The starting design was an antibody Fv set against an ABM domain-containing protein from Rhodobacterales, with its heavy chain (HC) making most of the contacts and its light chain (LC) touching one edge of the site.

Target sequence: MTEAVIIELQPLPGQYTRLAVLVKQMVEQVREYPGCLQADTLLAPDRNEIAIFQRWETAEAFSDYLIWRSKQEDFAQLHTLLAAEPGFKSFALGTGA

Starting design: VH: QVQLQESGPGLVKPSETLSLTCTVSGFYMFIYWLHWVRQAPGKGLEWLGVIDHSEDTTYNTPFTSRLTISVDTSKNQFSLKLSSVTAADTAVYYCARSFGNLIEHWGQGTLVTVSS VL: EIVLTQSPDFQSVTPKEKVTITCRASQSVGSLLHWYQQKPDQSPKLLIKHASLLSSGIPSRFSGSGSGTDFTLTINSLEAEDAATYYCQQLYSLPYTFGQGTKLEIK

Predicted starting complex, target first:
Amino acid sequence: MTEAVIIELQPLPGQYTRLAVLVKQMVEQVREYPGCLQADTLLAPDRNEIAIFQRWETAEAFSDYLIWRSKQEDFAQLHTLLAAEPGFKSFALGTGA
Amino acid sequence: QVQLQESGPGLVKPSETLSLTCTVSGFYMFIYWLHWVRQAPGKGLEWLGVIDHSEDTTYNTPFTSRLTISVDTSKNQFSLKLSSVTAADTAVYYCARSFGNLIEHWGQGTLVTVSS
Amino acid sequence: EIVLTQSPDFQSVTPKEKVTITCRASQSVGSLLHWYQQKPDQSPKLLIKHASLLSSGIPSRFSGSGSGTDFTLTINSLEAEDAATYYCQQLYSLPYTFGQGTKLEIK
């Protein structure tokens, strides 16, 4: 069963642009990761938020990606730019999608 | 939602090993830093150590010879073992998680009493 | 090791007063200094993150300021439910450390 995930990121003051650049690079990489069907960056600068929408073949594929992501140097940089922990919301695709 | 729950014996005899487990749910534990913190009755908070997302551990200096922190991702658990305990190790033990440099979630804590 | 020293250790306060708690670090922690509230028999609750950012759901009477070595937690108009012990914590450098705590009591 496919899984959709929204990842919500809140940057530290003054870090929105740097976070956006980093997220764009991560999204380009995740699109090539096995089992990723879709990944998009969502920008909301007026509420100081960047989100990532992703679709995956399975929840396991997403978990495998997160394990791999956690070991990359860009992940170490990510947490220095955030004011809060990432928000994760998981969804099943709706009927007729 | 995010939940961390400590479990283990409430009473441990001196010189034995204190062993606790933190069971986690509602999050992908392998992207977080997982901490143990304790608080002796009537005293302040004492950071014991952390296991990071790469499973590397760091312990507070007084505990380097007695403390082991480990993780079992297949069970959504991480653990603390503290050897050679004395009455000074009587405390409420908390597990907690952080994303990098910020702890936002704490377990409810479990009291461990070291007594003969 | 970075030592965090809070002041005062204890303060008895009346409602609606302004309360100031300080935390001094033995070396710079930048803005990686956080404030927690702990009520009896409860786990710590995050109040202020990164020296000055209010955590979600925390009343606006709480604020934080400072950078480097000198930090302040302010409660602008104390309420009875604010009776608790307050801790600063640094996550700048291992080993991570807490201040010794500041206990506030009402009246």
């Amino acid at each position: 069963m496919t899984e959709a995930v929204i990842i919500e990121l809140q940057p530290l003051p003054g870090q929105y642009t740097r976070l956006a650049v980093l997220v764009k690079q991560m999204v380009e990489q995740v699109r090539e990761y096995p089992g990723c069907l879709q990944a998009d960056t969502l920008l909301a600068p007026d509420r100081n938020e960047i989100a990532i929408f992703q679709r995956w073949e399975t929840a396991e594929a997403f978990s495998d990606y997160l394990i791999w992501r956690s070991k990359q140097e860009d992940f170490a940089q990510l947490h220095t730019l955030l004011a809060a922990e990432p928000g994760f919301k998981s969804f099943a695709l709706g009927t007729g999608a | 939602q995010v939940q961390l729950q400590e479990s283990g014996p409430g009473l441990v005899k001196p010189s034995e090993t204190l062993s606790l487990t933190c069971t986690v749910s509602g999050f992908y534990m392998f992207i977080y830093w997982l901490h143990w913190v304790r608080q002796a009755p009537g005293k302040g908070l004492e950071w014991l150590g952390v296991i990071d997302h790469s499973e590397d551990t760091t312990y507070n200096t007084p505990f380097t010879s007695r403390l082991t922190i480990s993780v079992d991702t297949s069970k959504n658990q991480f653990s603390l073992k503290l050897s050679s305990v004395t009455a000074a190790d009587t405390a409420v033990y908390y597990c907690a998680r952080s994303f990098g440099n910020l702890i936002e979630h704490w377990g409810q804590g479990t009291l461990v009493t070291v007594s003969s | 090791e970075i030592v965090l020293t809070q002041s005062p250790d204890f303060q008895s306060v009346t409602p609606k007063e302004k309360v100031t708690i300080t935390c001094r670090a033995s070396q710079s922690v930048g803005s990686l200094l956080h404030w927690y509230q702990q009520k009896p028999d409860q786990s710590p609750k995050l109040l202020i993150k990164h020296a000055s950012l209010l955590s979600s759901g925390i009343p606006s009477r709480f604020s934080g300021s400072g950078s480097g070595t000198d930090f302040t937690l302010t409660i602008n108009s104390l309420e009875a439910e604010d009776a608790a012990t307050y801790y600063c914590q640094q996550l700048y450098s291992l080993p991570y450390t807490f201040g010794q705590g500041t206990k506030l009591e009402i009246k």

Binder residues carry an HC or LC prefix, and numbering runs sequentially along each chain. CDR-H1 lay across a largely hydrophobic patch that included target F62, L66, F75 and F88, while CDR-H2 met a helix at target S70. CDR-H3 reached the loop from target L82 to P86, and the LC touched target L12, P13 and A83.

Every structure and outcome here reflects a prediction of the interface, not a laboratory measurement. Each variant was made from the best design so far, called the parent, and compared with it.

## Variant 1: HC F99I and L102F

HC F99I shrank a side chain nestled among target F75, L78, H79, L82, E85 and P86, while HC L102F enlarged one that grazed target A83 and A84. The variant ranked far worse than the parent. It could not be placed confidently on the target. Losing the well-packed ring is a plausible cause, though the two mutations were not separated.

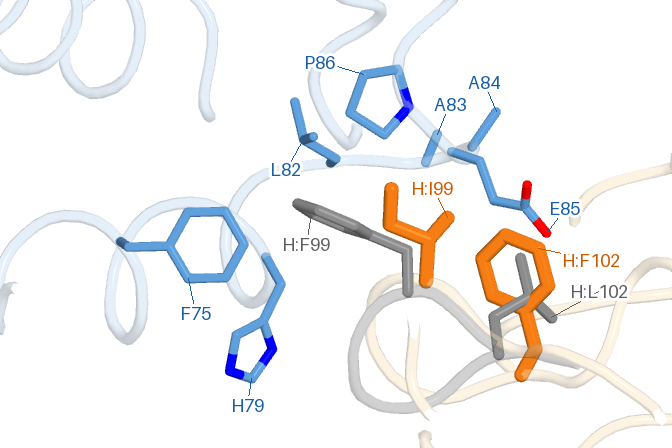
HC F99I and L102F laid onto the parent's pose near target F75, H79, A83 and E85, with old side chains in gray, new ones in orange and target residues in blue. The close-ups each come from a single predicted structure, whose polar contacts are dashed; the text follows the consensus of the predictions, so the two can differ.

## Variant 2: HC H53N and E104Q

HC H53N replaced a histidine that rested on target S70 and F75 and hydrogen-bonded to the S70 backbone. HC E104Q replaced a glutamate lying against target E85. This pair scored above the parent, and both mutations were carried forward.

HC Q104 still touched target E85, HC N53 only brushed its neighbors, and the HC G100 backbone gained a hydrogen bond to target H79. The likeliest benefit was relief of repulsion between two acids, although either mutation may have contributed.

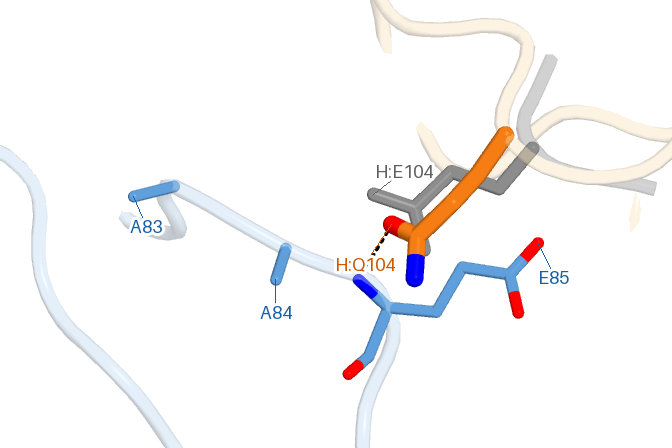
HC E104Q beside target A83, A84 and E85.

## Variant 3: HC R97K

HC R97K exchanged one positive side chain for another at a salt bridge with target E85. The ranking hardly moved, so the parent stayed. Lysine formed the same bridge, suggesting that charge mattered more than arginine's particular shape.

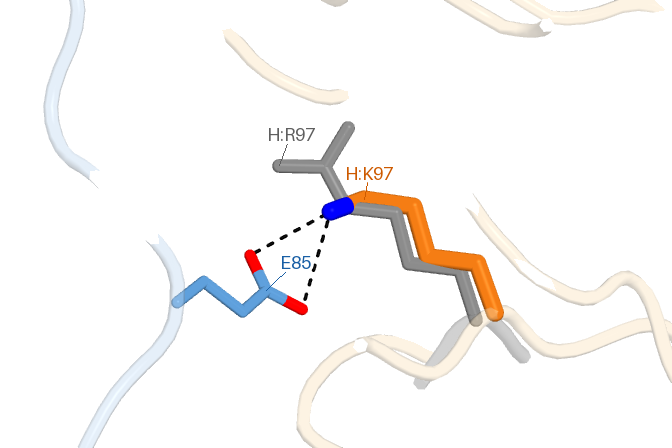
HC R97K with target E85.

## Variant 4: HC I103F and Q104D

HC I103F altered a residue with no steady target contact, and HC Q104D altered the glutamine against target E85. The variant was predicted to bind far worse. HC F103 found no lasting partner, while HC D104 put a negative charge back beside target E85, which lost a hydrogen bond from HC H105. Renewed repulsion probably hurt, but the phenylalanine could also have disturbed the loop.

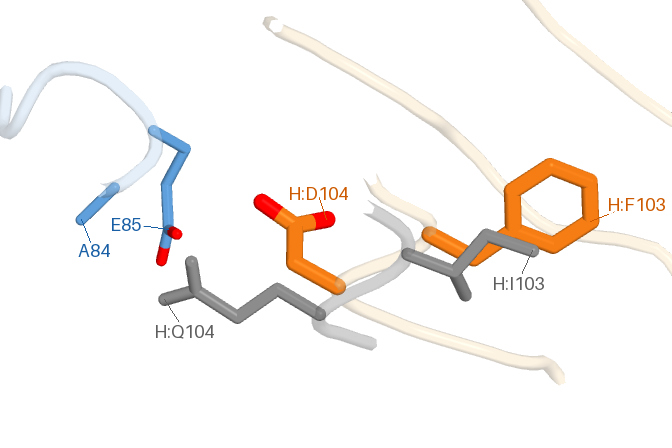
HC Q104D and I103F, shown with target A84 and E85.

## Variant 5: HC L102I

HC L102I moved the branch point of a side chain that just reached target A83. It scored about level with the parent and was not kept. Isoleucine sat more firmly against that alanine, but the extra contact apparently counted for little.

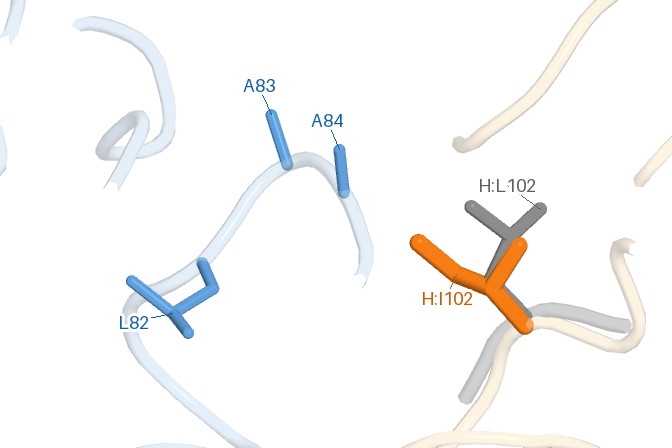
HC L102I near target L82, A83 and A84.

## Variant 6: HC G100M

HC G100M added a long side chain to a glycine whose backbone hydrogen-bonded to target H79. The result fell far below the parent. No reliable pose emerged, so there were no new contacts to interpret. Methionine may have been too large for the space, or the loop may have needed glycine's backbone freedom.

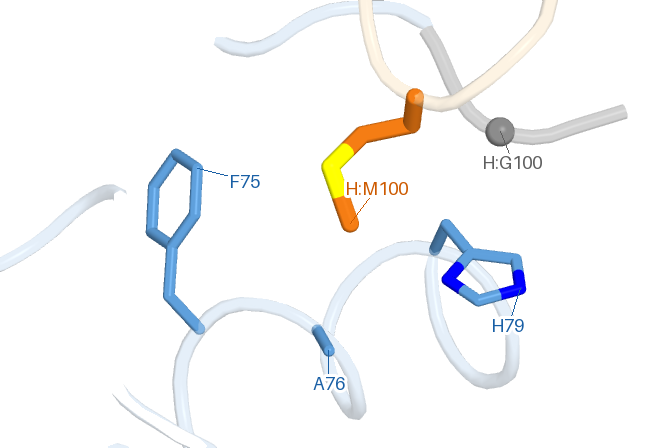
HC G100M with target F75, A76 and H79.

## Variant 7: HC F30N and LC L53M

HC F30N removed a ring lying on target L66 and I67, and LC L53M replaced a leucine against target P13. Predicted binding was about the same, and the parent was retained. HC N30 kept only the contact with target I67, while LC M53 reached both target P13 and A83. Both positions may be tolerant, or a loss at one may have offset a gain at the other.

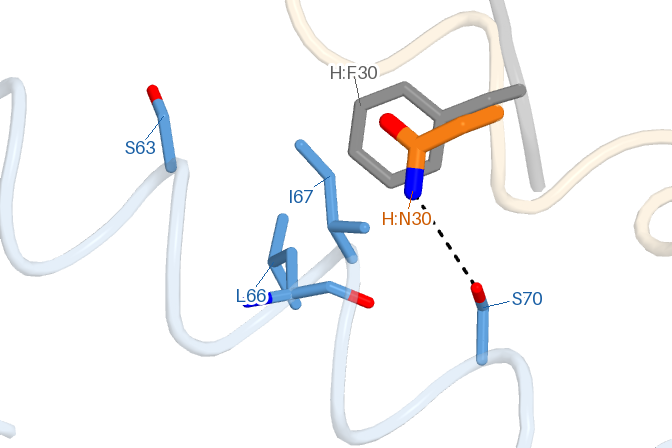
HC F30N alongside target S63, L66, I67 and S70.

## Variant 8: HC Q104Y

HC Q104Y put an aromatic ring in place of the glutamine touching target E85. The two designs ranked about equally, so glutamine stayed. Tyrosine lay against target A84 and E85. That such different neutral residues fared alike suggests that avoiding negative charge mattered more here than size.

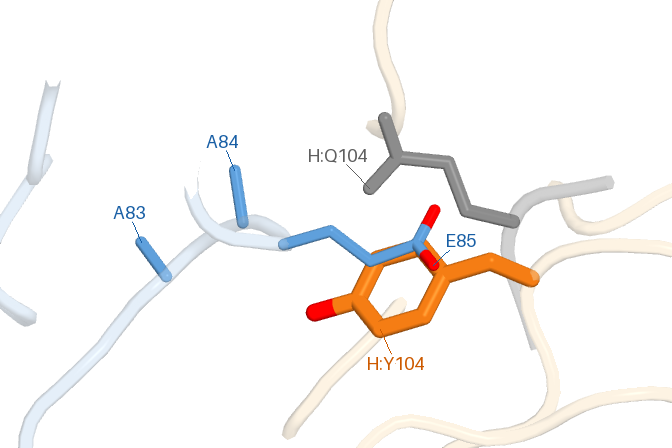
HC Q104Y next to target A83, A84 and E85.

## Variant 9: HC I31W and Y32K

HC I31W enlarged a residue tucked among target L66, F75 and F88, and HC Y32K replaced a tyrosine resting on target E85. Together they scored far below the parent, and the prediction gave no trustworthy placement. A lysine near glutamate looks attractive on paper, but tryptophan may have overfilled the hydrophobic patch, or the tyrosine's packing may have been missed.

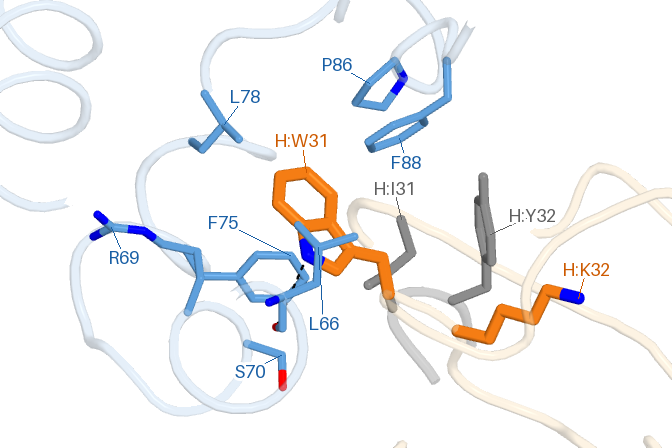
HC I31W and Y32K with target L66, F75, P86 and F88.

## Variant 10: HC N101P

HC N101P changed a CDR-H3 asparagine that lightly touched target H79. This variant ranked better and became the parent.

Proline packed against target H79, and HC W33 regained a contact with that histidine, although the hydrogen bond from the HC G100 backbone disappeared. Because proline restricts the backbone, it may have held the loop in a shape that favored this packing.

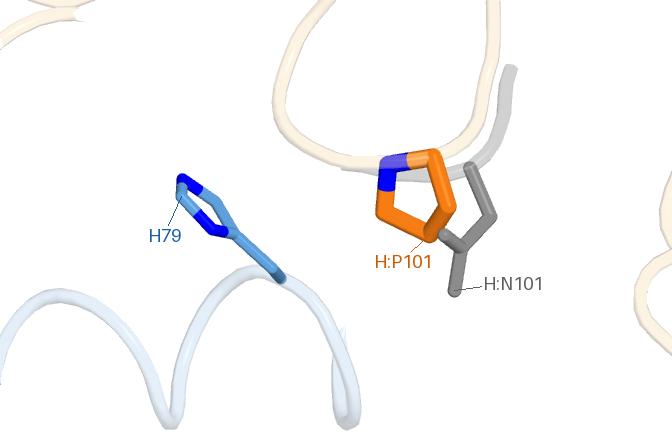
HC N101P beside target H79.

## Variant 11: HC G100A and LC K49M

HC G100A added a methyl group to the glycine, which now only skimmed target H79. LC K49M replaced a framework lysine that hydrogen-bonded to the backbone of target A83. The combination was predicted to bind worse.

Methionine could not make that bond, though LC H50 picked one up. HC A100 touched and hydrogen-bonded to target H79, but HC W33 and P101 lost their contacts there, and HC Y28 came away from target F88. Even a methyl may have upset the packing, though the lysine's loss could share the blame.

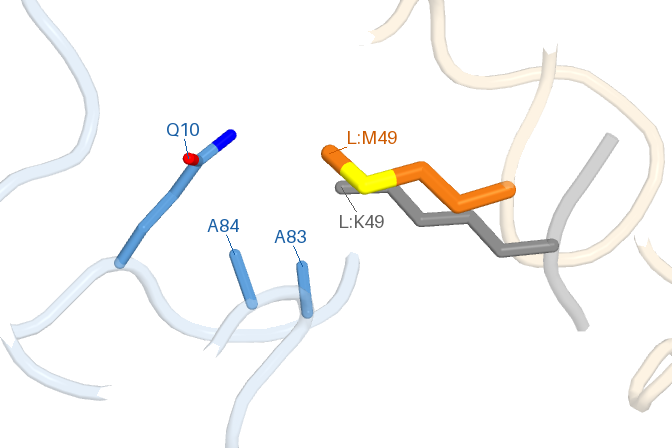
LC K49M near target Q10, A83 and A84.

## Variant 12: HC S54H and LC L94A

HC S54H in CDR-H2 and LC L94A in CDR-L3 both changed residues without a consistent target contact. The variant scored above the parent, and both mutations were kept.

HC H54 settled against target K71, HC N53 gained a backbone hydrogen bond to the same lysine, and HC I31 reached target S70. LC A94 still made no steady contact. The added contacts point to the histidine as the likelier contributor, but it was never tested alone.

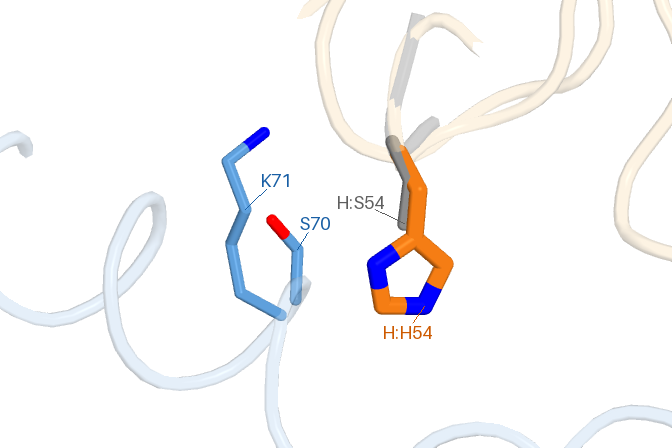
HC S54H with target S70 and K71.

## Variant 13: HC W33Y and H105Y

HC W33Y reduced the ring system against target H79, while HC H105Y replaced a histidine hydrogen-bonded to target E85. This design ranked worse. Each tyrosine touched the same partner as its predecessor, but the hydrogen bond was gone. That loss, or the smaller surface offered to target H79, could explain the drop.

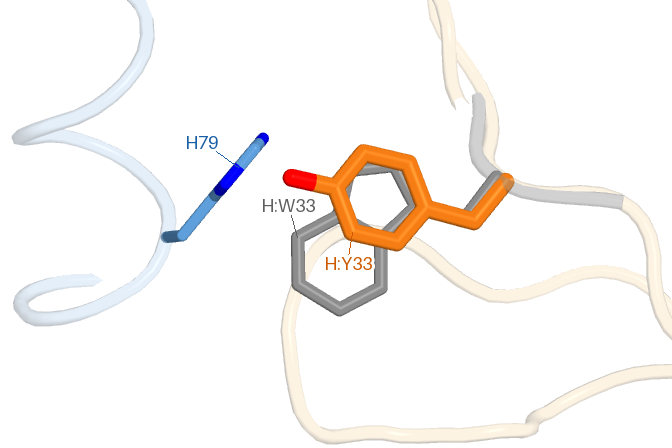
HC W33Y beside target H79.

## Variant 14: HC Y28W and H54D

HC Y28W enlarged a ring lying on target F62, L66 and F88, and HC H54D swapped the histidine on target K71 for an acid. The pair scored below the parent. Tryptophan kept the same neighbors, whereas aspartate only grazed target S70 and K71, forming no salt bridge. Opposite charge apparently did not replace the histidine's packing, though the bulkier tryptophan may also have fitted less well.

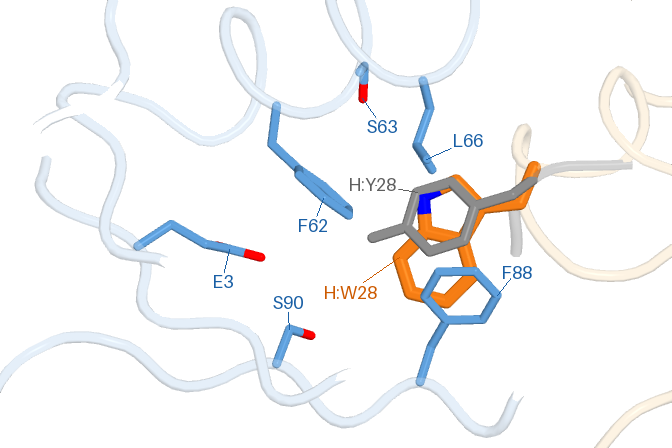
HC Y28W among target F62, L66, F88 and S90.

## Variant 15: LC L53Y

LC L53Y replaced the CDR-L2 leucine resting on target P13. The variant was predicted to bind worse. Tyrosine still touched that proline, so the contacts do not explain the result. Given the earlier tolerance of methionine in a paired mutation, this spot may prefer a nonpolar, nonaromatic side chain.

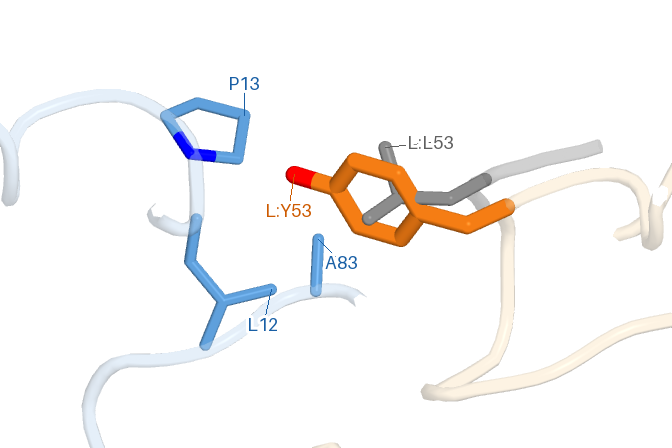
LC L53Y with target L12, P13 and A83.

## Variant 16: HC R97S

HC R97S put a short, neutral residue in place of the arginine paired with target E85. It ranked worse than the parent. Serine made no steady target contact, and HC Q104 lost a hydrogen bond to the E85 backbone, while HC H105 gained packing on that glutamate. Since lysine had been tolerated, the missing positive charge was the probable cause.

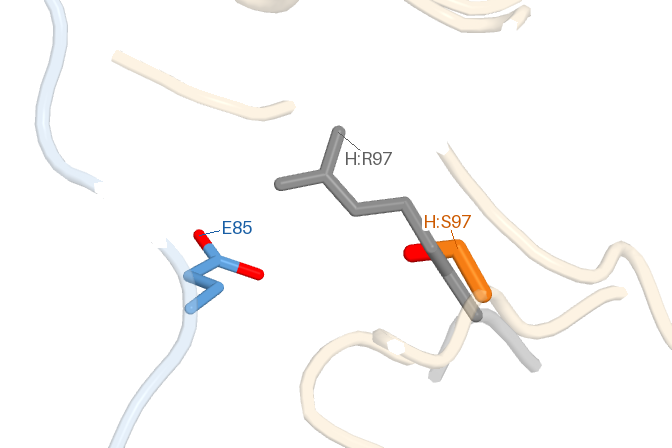
HC R97S with target E85.

## The final design

The best design was variant 12, which carried HC H53N, S54H, N101P and E104Q together with LC L94A. It ranked far better than the starting design, and its interface was predicted with confidence.

Final sequence: VH: QVQLQESGPGLVKPSETLSLTCTVSGFYMFIYWLHWVRQAPGKGLEWLGVIDNHEDTTYNTPFTSRLTISVDTSKNQFSLKLSSVTAADTAVYYCARSFGPLIQHWGQGTLVTVSS VL: EIVLTQSPDFQSVTPKEKVTITCRASQSVGSLLHWYQQKPDQSPKLLIKHASLLSSGIPSRFSGSGSGTDFTLTINSLEAEDAATYYCQQLYSAPYTFGQGTKLEIK

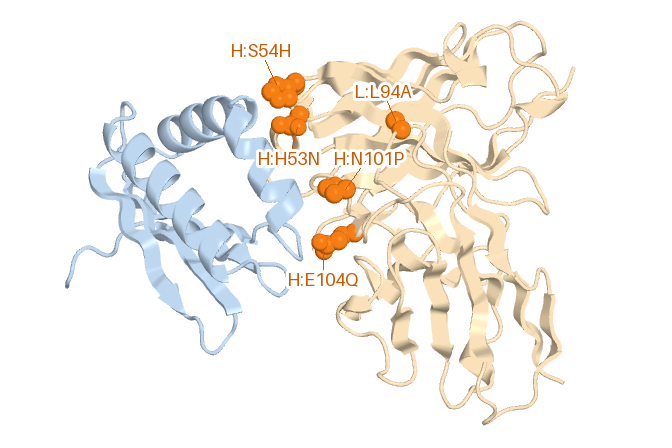
The whole final complex, with the target in pale blue, the binder in pale orange and side chains that differ from the start as orange spheres.

## What this target wants

The predictions favored a hydrophobic core, with HC Y28 and I31 on the patch around target L66 and F88, and the HC F99 ring among target F75, L78 and L82. Variants that enlarged HC I31 or shrank HC F99 lost a confident placement, although each carried a second mutation.

The clearest preference concerned charge around target E85. The better-ranked designs offered it arginine or lysine at HC 97, a neutral neighbor such as glutamine or tyrosine at HC 104, and a hydrogen bond from HC H105. At target H79, the predictions favored packing from HC W33 and P101, with glycine kept at HC 100. At the edges, they leaned toward histidine at HC 54 against target K71, a hydrogen bond donor at LC 49 for the target A83 backbone, and leucine or methionine at LC 53.

On this computed evidence, the changes to avoid are an acid at HC 104, loss of the positive charge at HC 97, added bulk at HC 100 and tyrosine at LC 53.